Interviewer: The target is a bacterial DUF5615 family PIN-like protein.

Target sequence: MVRLLTDEHIPPGLNQGIVARLPGLDIIRVHDVGLRTADDETILEWAGANGYVVVTYDRNTFPGFAYTRMAAGQAMPGLLVVDDHLPLGQAIDELAIVAYCTDEGELENRVVFLPLRPSG

Starting binder: MSEAEESQEERQERNQLTIFLIIYKKAKKFLKKVRKKQGDGDDDDEEDDDLLKIFERLFDIAKKYMDKYSGDPEFRKIIKEFEKLA

Folding the sequences together gives this model.
Amino acid sequence: MVRLLTDEHIPPGLNQGIVARLPGLDIIRVHDVGLRTADDETILEWAGANGYVVVTYDRNTFPGFAYTRMAAGQAMPGLLVVDDHLPLGQAIDELAIVAYCTDEGELENRVVFLPLRPSG
Amino acid sequence: MSEAEESQEERQERNQLTIFLIIYKKAKKFLKKVRKKQGDGDDDDEEDDDLLKIFERLFDIAKKYMDKYSGDPEFRKIIKEFEKLA
């Protein structure tokens, strides 16, 4: 299973709900590693060095930093961008599906938007 | 630049489809294994019911992709190739 690092805007109930579905999942918050006030670039650098897929609500700027890392050949284990209008239960379900169904490395160099739907 | 914007959006949609198909393939194998062990795979218990709800959501997403891209031959080719691996 992929390993998840949630940014400071992801509610703790989301992390708790995912762990309830997948008790063996490695999911941590930026708070847990001293990154609560870190910028997106610093979060992605830490995640790359430690093999974590970042989870964020920020569709506007976070993906650009991820693409910049990939263009530079820097480690990018994955970025999951969650629609912040999703009800919490749906966000938990979407992330649990992704984590259960993807092995380590399968999200490498990918920016994935949740929910998993066709655009438009 | 509008052509570049459409091309970028199309690339992102194909990336989303690729990740969906990776997830769908694993989910389909899991469901097939569960149904084989349970025989006809009907309403056996509540634990399987939770997993079935998650994977039914995946099938609904697959139907939305097929509906949106039903006239796109590249999309149909991708789906057919993916279904052969199932």

Every structure and binding outcome here is a prediction, not a measurement.

The first variant changes binder isoleucine 22 to phenylalanine and lysine 64 to leucine. Ile22 grazes target Glu106, while Lys64 rests on target Pro118, near the like-charged Arg117. Does this reduce binding?

Designer: No, predicted binding holds. Phe22 meets target Arg110, and Leu64 keeps the proline contact without the charge repulsion, yet there is no clear gain. The starting binder remains the template, the design we build on.

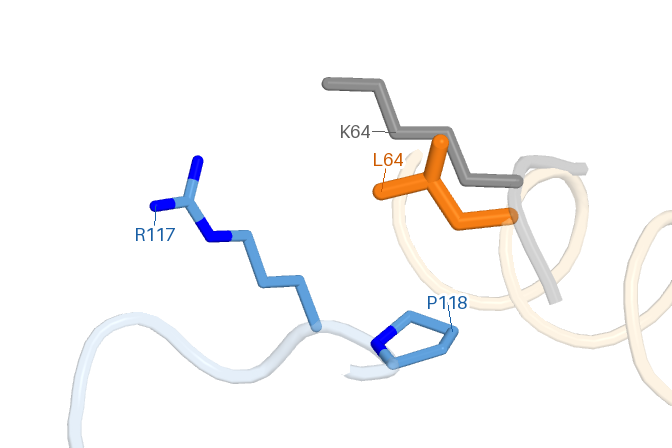
Lysine 64 to leucine beside target Arg117 and Pro118, with the old side chain gray, the new orange and target residues blue. These views use one predicted model apiece and draw its polar contacts as dashes; only those that persist from model to model count as bonds in the text.

Interviewer: Take glutamine 16 to aspartate, isoleucine 19 to phenylalanine and arginine 57 to lysine. On the target, Gln16 touches Val112 and hydrogen-bonds to Phe113's backbone, Ile19 lies against Leu107, Arg110 and Val112, and Arg57 pairs with Glu94. How does engagement change?

Designer: It weakens sharply in the prediction, so the template stays. No reliable pose emerges, though a charge and a bulky ring may fit poorly against this target strand.

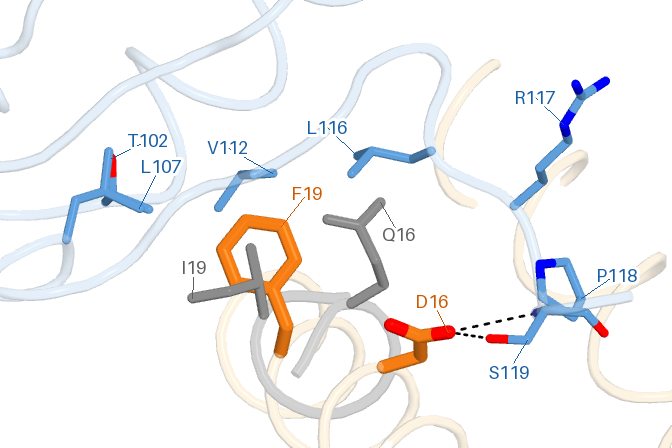
Glutamine 16 to aspartate and isoleucine 19 to phenylalanine, with target Leu107, Val112 and Leu116.

Interviewer: Explain what asparagine 15 to serine and tyrosine 24 to methionine do. Asn15 hydrogen-bonds to target Arg110 and Val111's backbone; Tyr24 has no stable contact.

Designer: They enhance predicted binding, and this becomes the template. Ser15 only brushes those partners, but binder Gln16 gains a hydrogen bond to target Arg117's backbone. A smaller residue may let the first helix settle differently, though neither replacement is isolated.

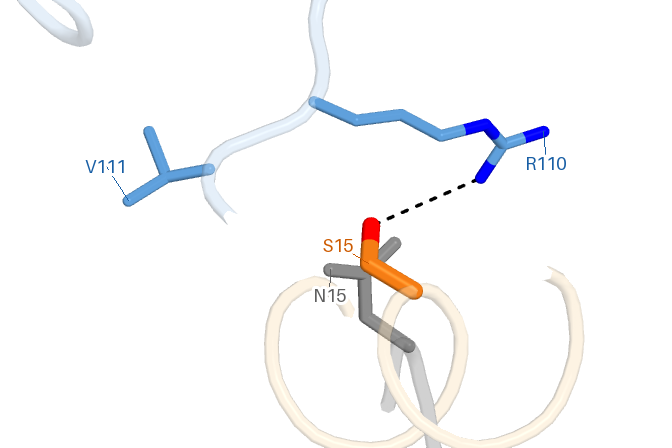
Asparagine 15 to serine, with target Arg110 and Val111.

Interviewer: Consider glutamine 16 to tyrosine, isoleucine 19 to serine and leucine 51 to methionine. Gln16 bonds to the target backbone, Ile19 touches target Leu107 and Arg110, and Leu51 meets target Tyr100. Favourable or unfavourable?

Designer: Strongly unfavourable, as modelled, with no dependable pose. Losing both glutamine's hydrogen bonds and isoleucine's nonpolar bulk is a plausible cause.

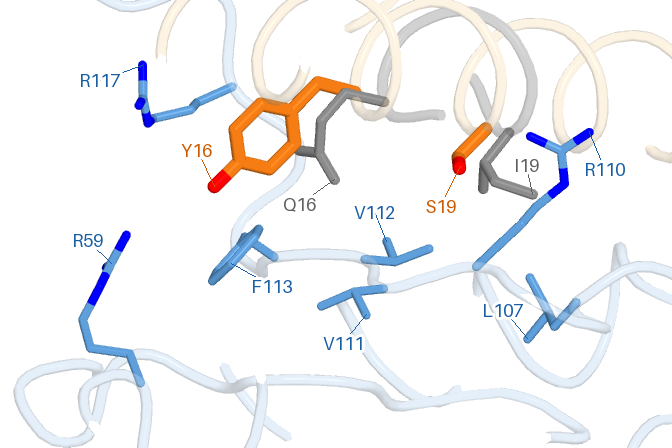
Glutamine 16 to tyrosine and isoleucine 19 to serine, with target Leu107, Arg110 and Phe113.

Interviewer: Now glutamine 16 to tryptophan and isoleucine 22 to valine. Gln16 holds the backbone of target Phe113 and Arg117, while Ile22 skims target Cys101, Thr102 and Glu106. Does the binder attach better?

Designer: No, it is predicted to attach less well. Its placement is uncertain, but tryptophan probably cannot reproduce the bonds of glutamine's amide.

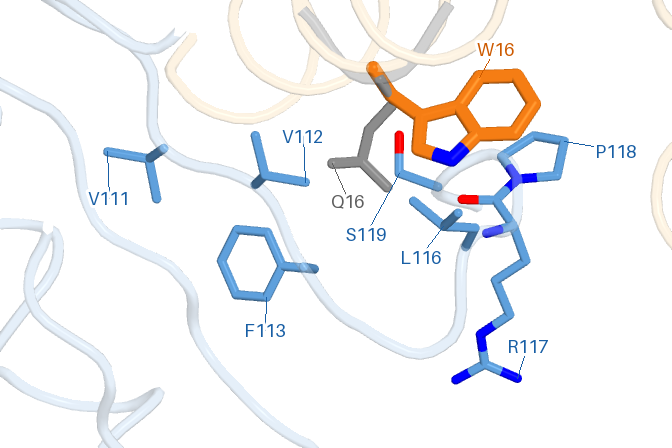
Glutamine 16 to tryptophan, with target Val112, Phe113 and Arg117.

Interviewer: Do serine 15 to methionine and lysine 68 to serine reduce binding? Ser15 lightly touches target Arg110 and Val111, and Lys68 bonds to target Ser119's backbone.

Designer: No, computed binding holds, and the template is unchanged. Met15 reaches target Met70 and Arg110, while Ser68 loses steady contact. Gains and losses may cancel.

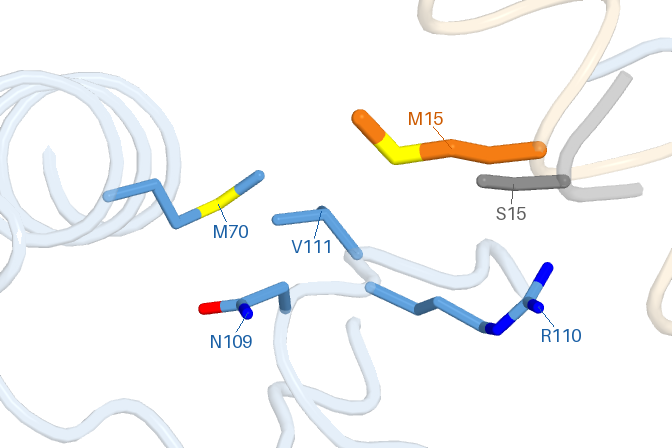
Serine 15 to methionine, with target Met70 and Arg110.

Interviewer: Next come glutamine 16 to leucine, arginine 57 to serine and tyrosine 69 to phenylalanine. Gln16 makes its two backbone bonds, Arg57 now pairs with target Asp93, and Tyr69 leans on target Pro118. How does engagement change?

Designer: Modelled engagement weakens, without a trustworthy pose. Leucine's side chain cannot hydrogen-bond and serine cannot form a salt bridge, so either could contribute.

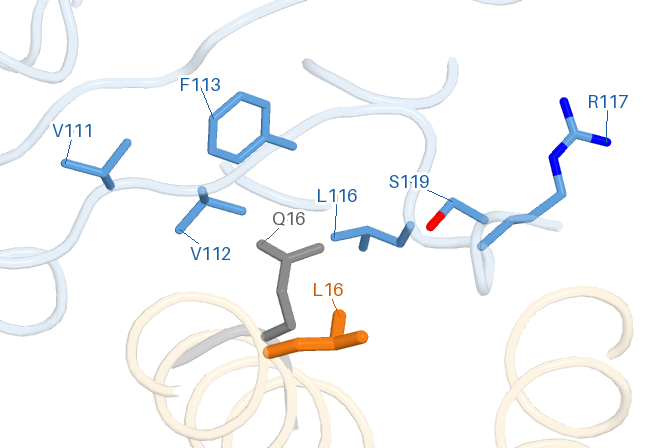
Glutamine 16 to leucine, with target Phe113 and Arg117.

Interviewer: Explain the effect of glutamine 16 to asparagine, isoleucine 22 to threonine and lysine 26 to aspartate. On the target, Gln16 bridges Phe113 and Arg117, Ile22 makes glancing contacts, and Lys26 touches Cys101 and pairs with Asp103.

Designer: They impair predicted binding. Asn16 keeps the Phe113 bond but seems too short to reach Arg117 as well. Thr22 meets target Glu106, and Asp26 sits near that residue and Asp103, where its negative charge is probably repelled.

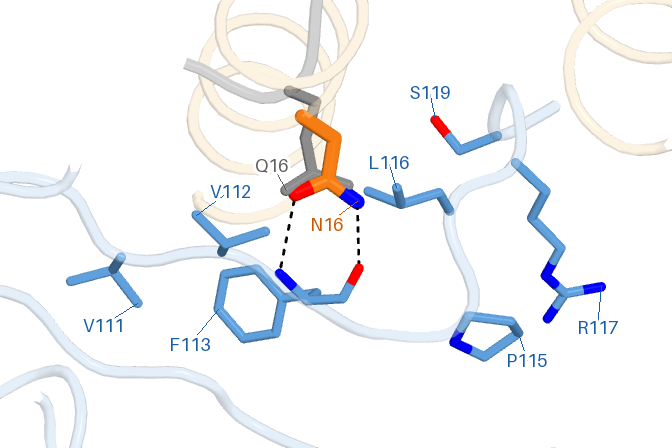
Glutamine 16 to asparagine, with target Phe113 and Arg117.

Interviewer: Are tyrosine 65 to arginine and tyrosine 69 to phenylalanine favourable or unfavourable? Tyr65 covers target Leu116, Arg117 and Pro118 and bonds to Arg117's backbone; Tyr69 also touches that proline.

Designer: Very unfavourable in the prediction, with no reliable placement. I suspect this loop accepts an aromatic ring more readily than another positive charge beside target Arg117.

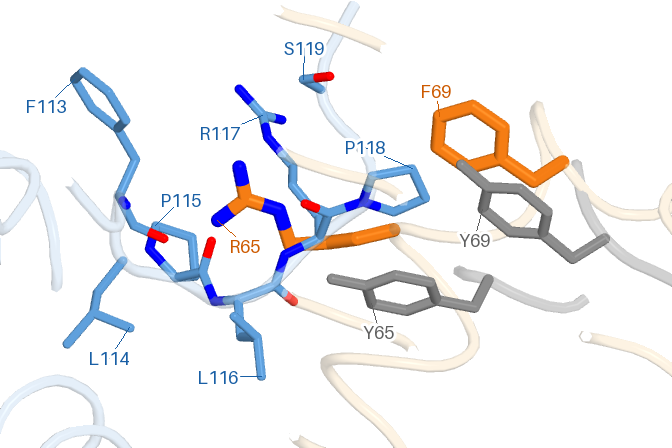
Tyrosine 65 to arginine and tyrosine 69 to phenylalanine, laid onto the template's pose beside target Leu116, Arg117 and Pro118.

Interviewer: Take glutamine 16 to phenylalanine, threonine 18 to glutamine and isoleucine 61 to methionine. Gln16 bonds to the target backbone, Thr18 touches target Arg110, and Ile61 touches target Leu116. Does the binder attach better?

Designer: No, less well, as computed. On the target, Phe16 meets Leu116, Gln18 bonds to Arg110, and Met61 spans Leu116 and Arg117. These apparently fail to offset hydrogen bonds lost at binder positions 16 and 12.

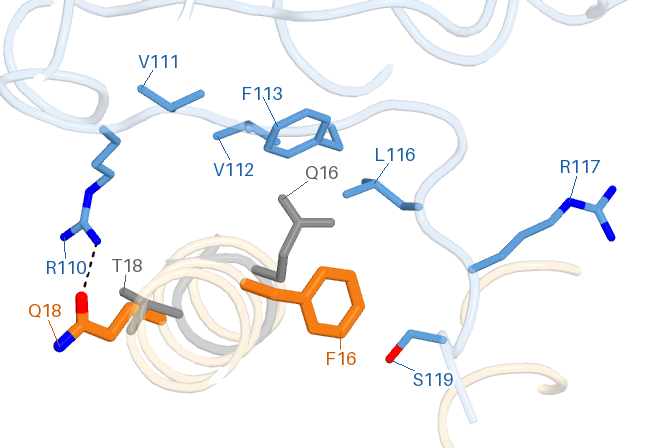
Glutamine 16 to phenylalanine and threonine 18 to glutamine, with target Arg110, Phe113 and Leu116.

Interviewer: Do glutamine 12 to arginine and phenylalanine 82 to glutamate reduce binding? Gln12 rests on target Phe113 and bonds to target Tyr67 and Val111's backbone. Phe82, in the binder's third helix, has no lasting contact.

Designer: Yes, predicted binding falls. Arg12 retains the packing but neither hydrogen bond, and binder Gln16 loses its bond to target Arg117. That may explain it, although Glu82, still off the interface, could disturb the fold.

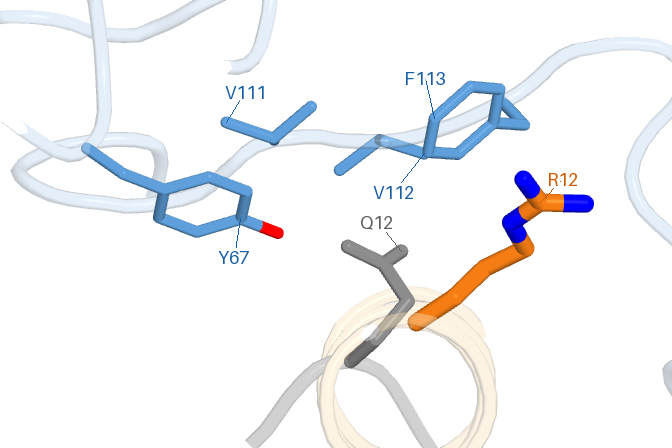
Glutamine 12 to arginine, with target Tyr67, Val111 and Phe113.

Interviewer: How would glutamine 8 to isoleucine and aspartate 44 to leucine change engagement? Gln8 just reaches target Tyr67, and Asp44, in a binder loop, has no steady partner on the target.

Designer: They strengthen modelled engagement, and both enter the template. Ile8 sits against Tyr67, and binder Ser15 gains contact with target Arg110, while Leu44 remains uninvolved. A nonpolar side chain on the aromatic ring is the likelier cause, though unproven.

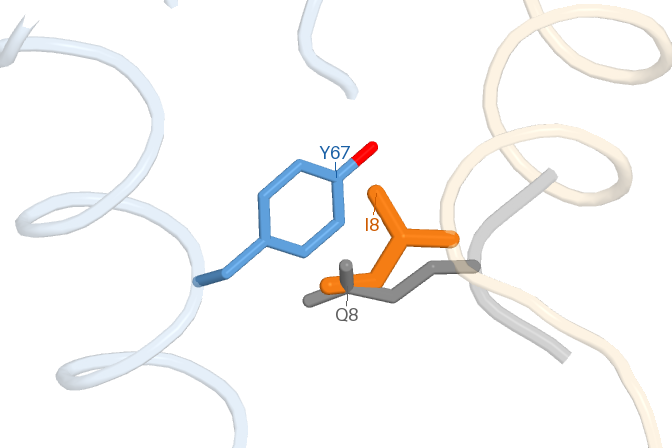
Glutamine 8 to isoleucine, with target Tyr67.

Interviewer: Explain what isoleucine 23 to leucine and isoleucine 54 to valine do. Ile23 nestles against target Ile97, Val98 and Cys101, and Ile54 against target Arg21 and Ile97.

Designer: They severely impair predicted binding. Leu23 loses Val98 and Val54 loses Arg21. This target helix may demand a precise shape, but such modest losses don't fully explain so large a drop.

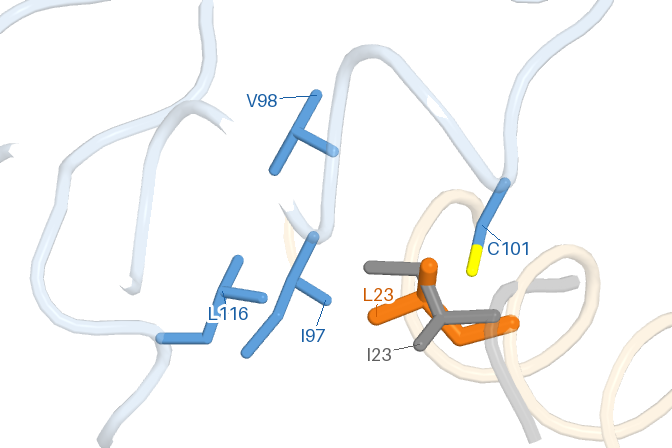
Isoleucine 23 to leucine, with target Ile97, Val98 and Cys101.

Interviewer: Consider threonine 18 to aspartate and lysine 26 to tryptophan. Thr18 touches target Arg110; Lys26 touches target Cys101 and pairs with Asp103. Favourable or unfavourable?

Designer: Unfavourable, as modelled. Asp18 gains a salt bridge to Arg110 and Trp26 bonds to Cys101's backbone, but the Asp103 bridge disappears. Positive charge at binder position 26 may be worth more than both gains.

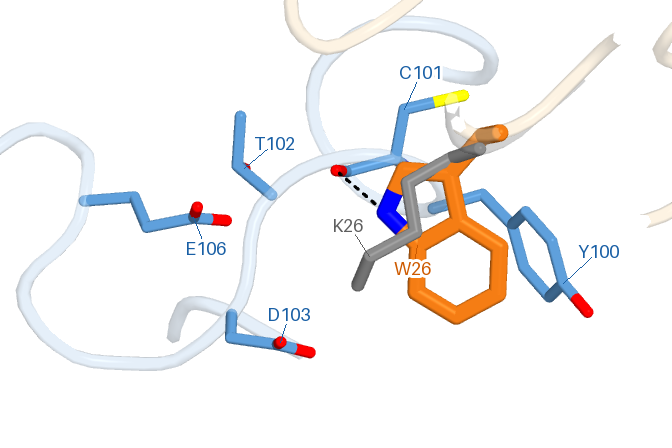
Lysine 26 to tryptophan, with target Cys101, Asp103 and Glu106.

Interviewer: Now phenylalanine 55 to leucine and tyrosine 65 to leucine. Phe55 contacts target Tyr100 and Cys101, and Tyr65 lies along target Leu116 to Pro118. Does the binder attach better?

Designer: No, it is expected to attach less well. The pose shifts and neither leucine keeps steady contact, perhaps because they lack the reach of the rings.

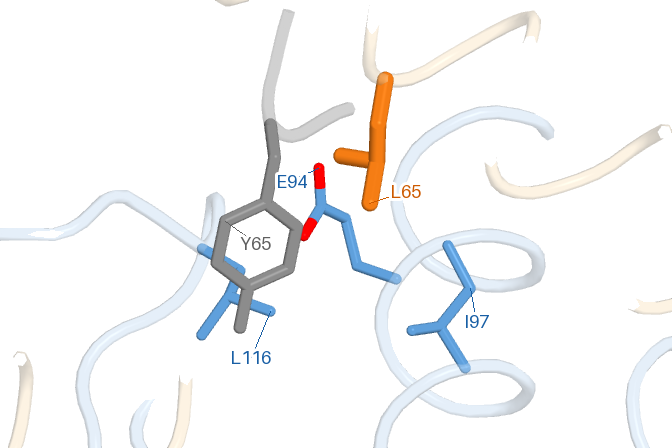
Tyrosine 65 to leucine, with the old binder laid onto the new pose near target Glu94, Ile97 and Leu116.

Interviewer: Do glutamine 16 to tyrosine and lysine 68 to tyrosine reduce binding? Gln16 bonds to the target backbone at Phe113 and Arg117; Lys68 does so at Ser119 and touches Pro118.

Designer: Yes, computed binding drops. Tyr16 touches Phe113 and Tyr68 touches Pro118, but all three hydrogen bonds vanish. Packing alone seems a poor substitute.

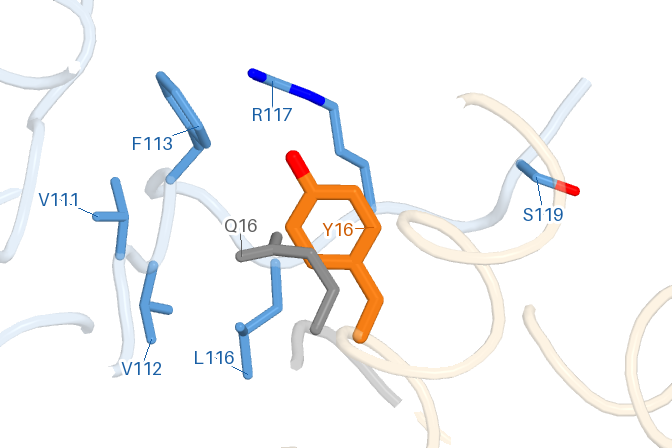
Glutamine 16 to tyrosine, with target Phe113, Arg117 and Ser119.

Interviewer: How would phenylalanine 30 to tyrosine and lysine 33 to glutamate change engagement? Phe30 grazes target Tyr100, and Lys33 has no consistent contact.

Designer: Predicted engagement strengthens, making this the template. Tyr30 settles against target Tyr100, which also gains a hydrogen bond from binder Glu47. Closer aromatic packing may help, though Glu33, without a contact of its own, could contribute through charge.

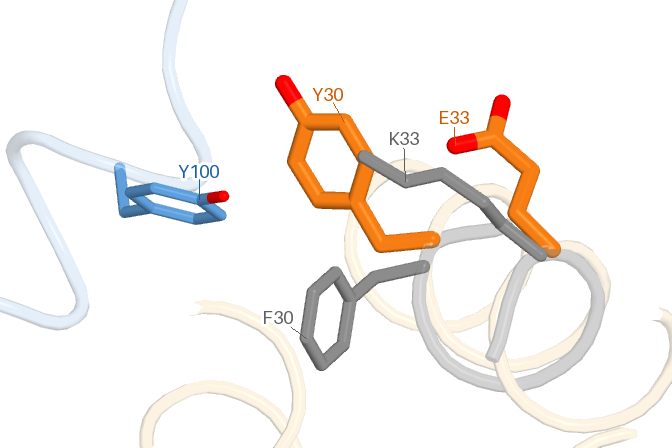
Phenylalanine 30 to tyrosine and lysine 33 to glutamate, with target Tyr100.

Interviewer: Explain the effect of phenylalanine 55 to leucine, leucine 58 to lysine and aspartate 67 to lysine. In this template, Leu58 touches target Ile97, and the other two lack steady contacts.

Designer: They enhance predicted binding, and all three are carried forward. The pose shifts: Lys58 pairs with target Glu94 and bonds to target Leu116's backbone, Leu55 takes over Ile97, and Lys67 stays free. Binder Leu17 and Phe20 gain contacts with target Pro118 and Leu116, respectively. Lysine plausibly satisfies polar groups beside the nonpolar patch. Leu55 also appears in an earlier, weaker variant, so its value may depend on its neighbours.

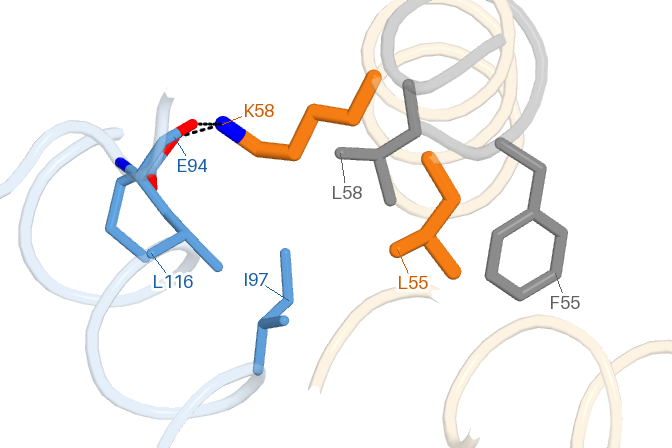
Leucine 58 to lysine and phenylalanine 55 to leucine, with the old binder laid onto the new pose near target Glu94, Ile97 and Leu116.

Interviewer: Are lysine 26 to arginine and tyrosine 69 to asparagine favourable or unfavourable? Lys26 touches target Cys101 and now pairs with both Asp103 and Glu106; Tyr69 no longer has a stable contact.

Designer: Unfavourable in the prediction. Arg26 keeps both salt bridges and adds a bond to Cys101's backbone, while Asn69 stays off the interface. The contacts don't explain this result.

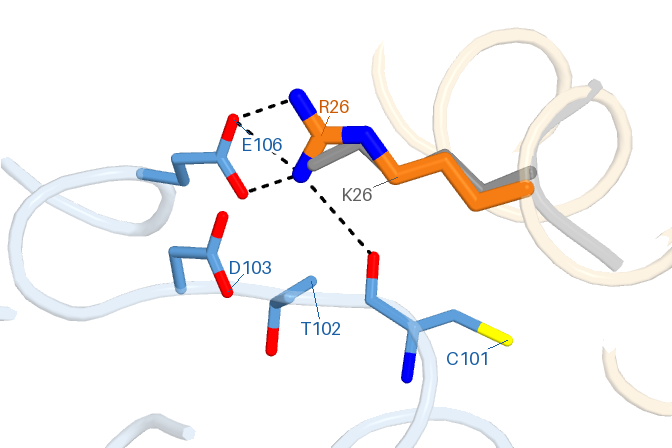
Lysine 26 to arginine, with target Cys101, Asp103 and Glu106.

Interviewer: Which design is best overall?

Designer: The template that acquires Leu55, Lys58 and Lys67, on top of Ile8, Ser15, Met24, Tyr30, Glu33 and Leu44. It is predicted to bind far better than the start, with a confidently modelled interface.

Its sequence: MSEAEESIEERQERSQLTIFLIIMKKAKKYLKEVRKKQGDGDDLDEEDDDLLKILERKFDIAKKYMKKYSGDPEFRKIIKEFEKLA

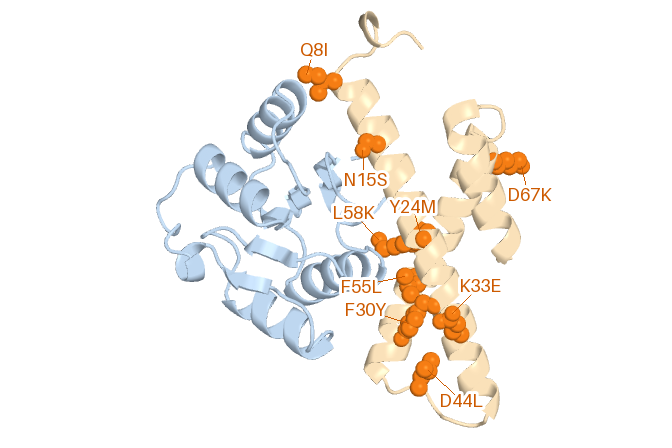
The final complex, with the target pale blue, the binder pale orange and side chains that differ from the start as orange spheres.

Interviewer: What does this target want from a binder?

Designer: The predictions favour glutamines at binder positions 12 and 16, whose amides bond to the target backbone at Val111, Phe113 and Arg117. Every variant replacing either fares worse, though always alongside other replacements.

Around them, they favour closely fitting hydrophobic and aromatic side chains: Ile8 on target Tyr67, Ile19 on target Leu107 and Val112, Ile23 on target Val98 and Cys101, Tyr30 on target Tyr100, and Tyr65 on target Pro118. Lysines suit the acidic sites, with Lys26 facing target Asp103 and Glu106, and Lys58 facing target Glu94 while binder leucines cover target Ile97.

They argue against trading the backbone bonds for bulk, putting negative charge at binder position 26, or removing the ring at 65. Even conservative replacements deserve caution, particularly at binder positions 23 and 54.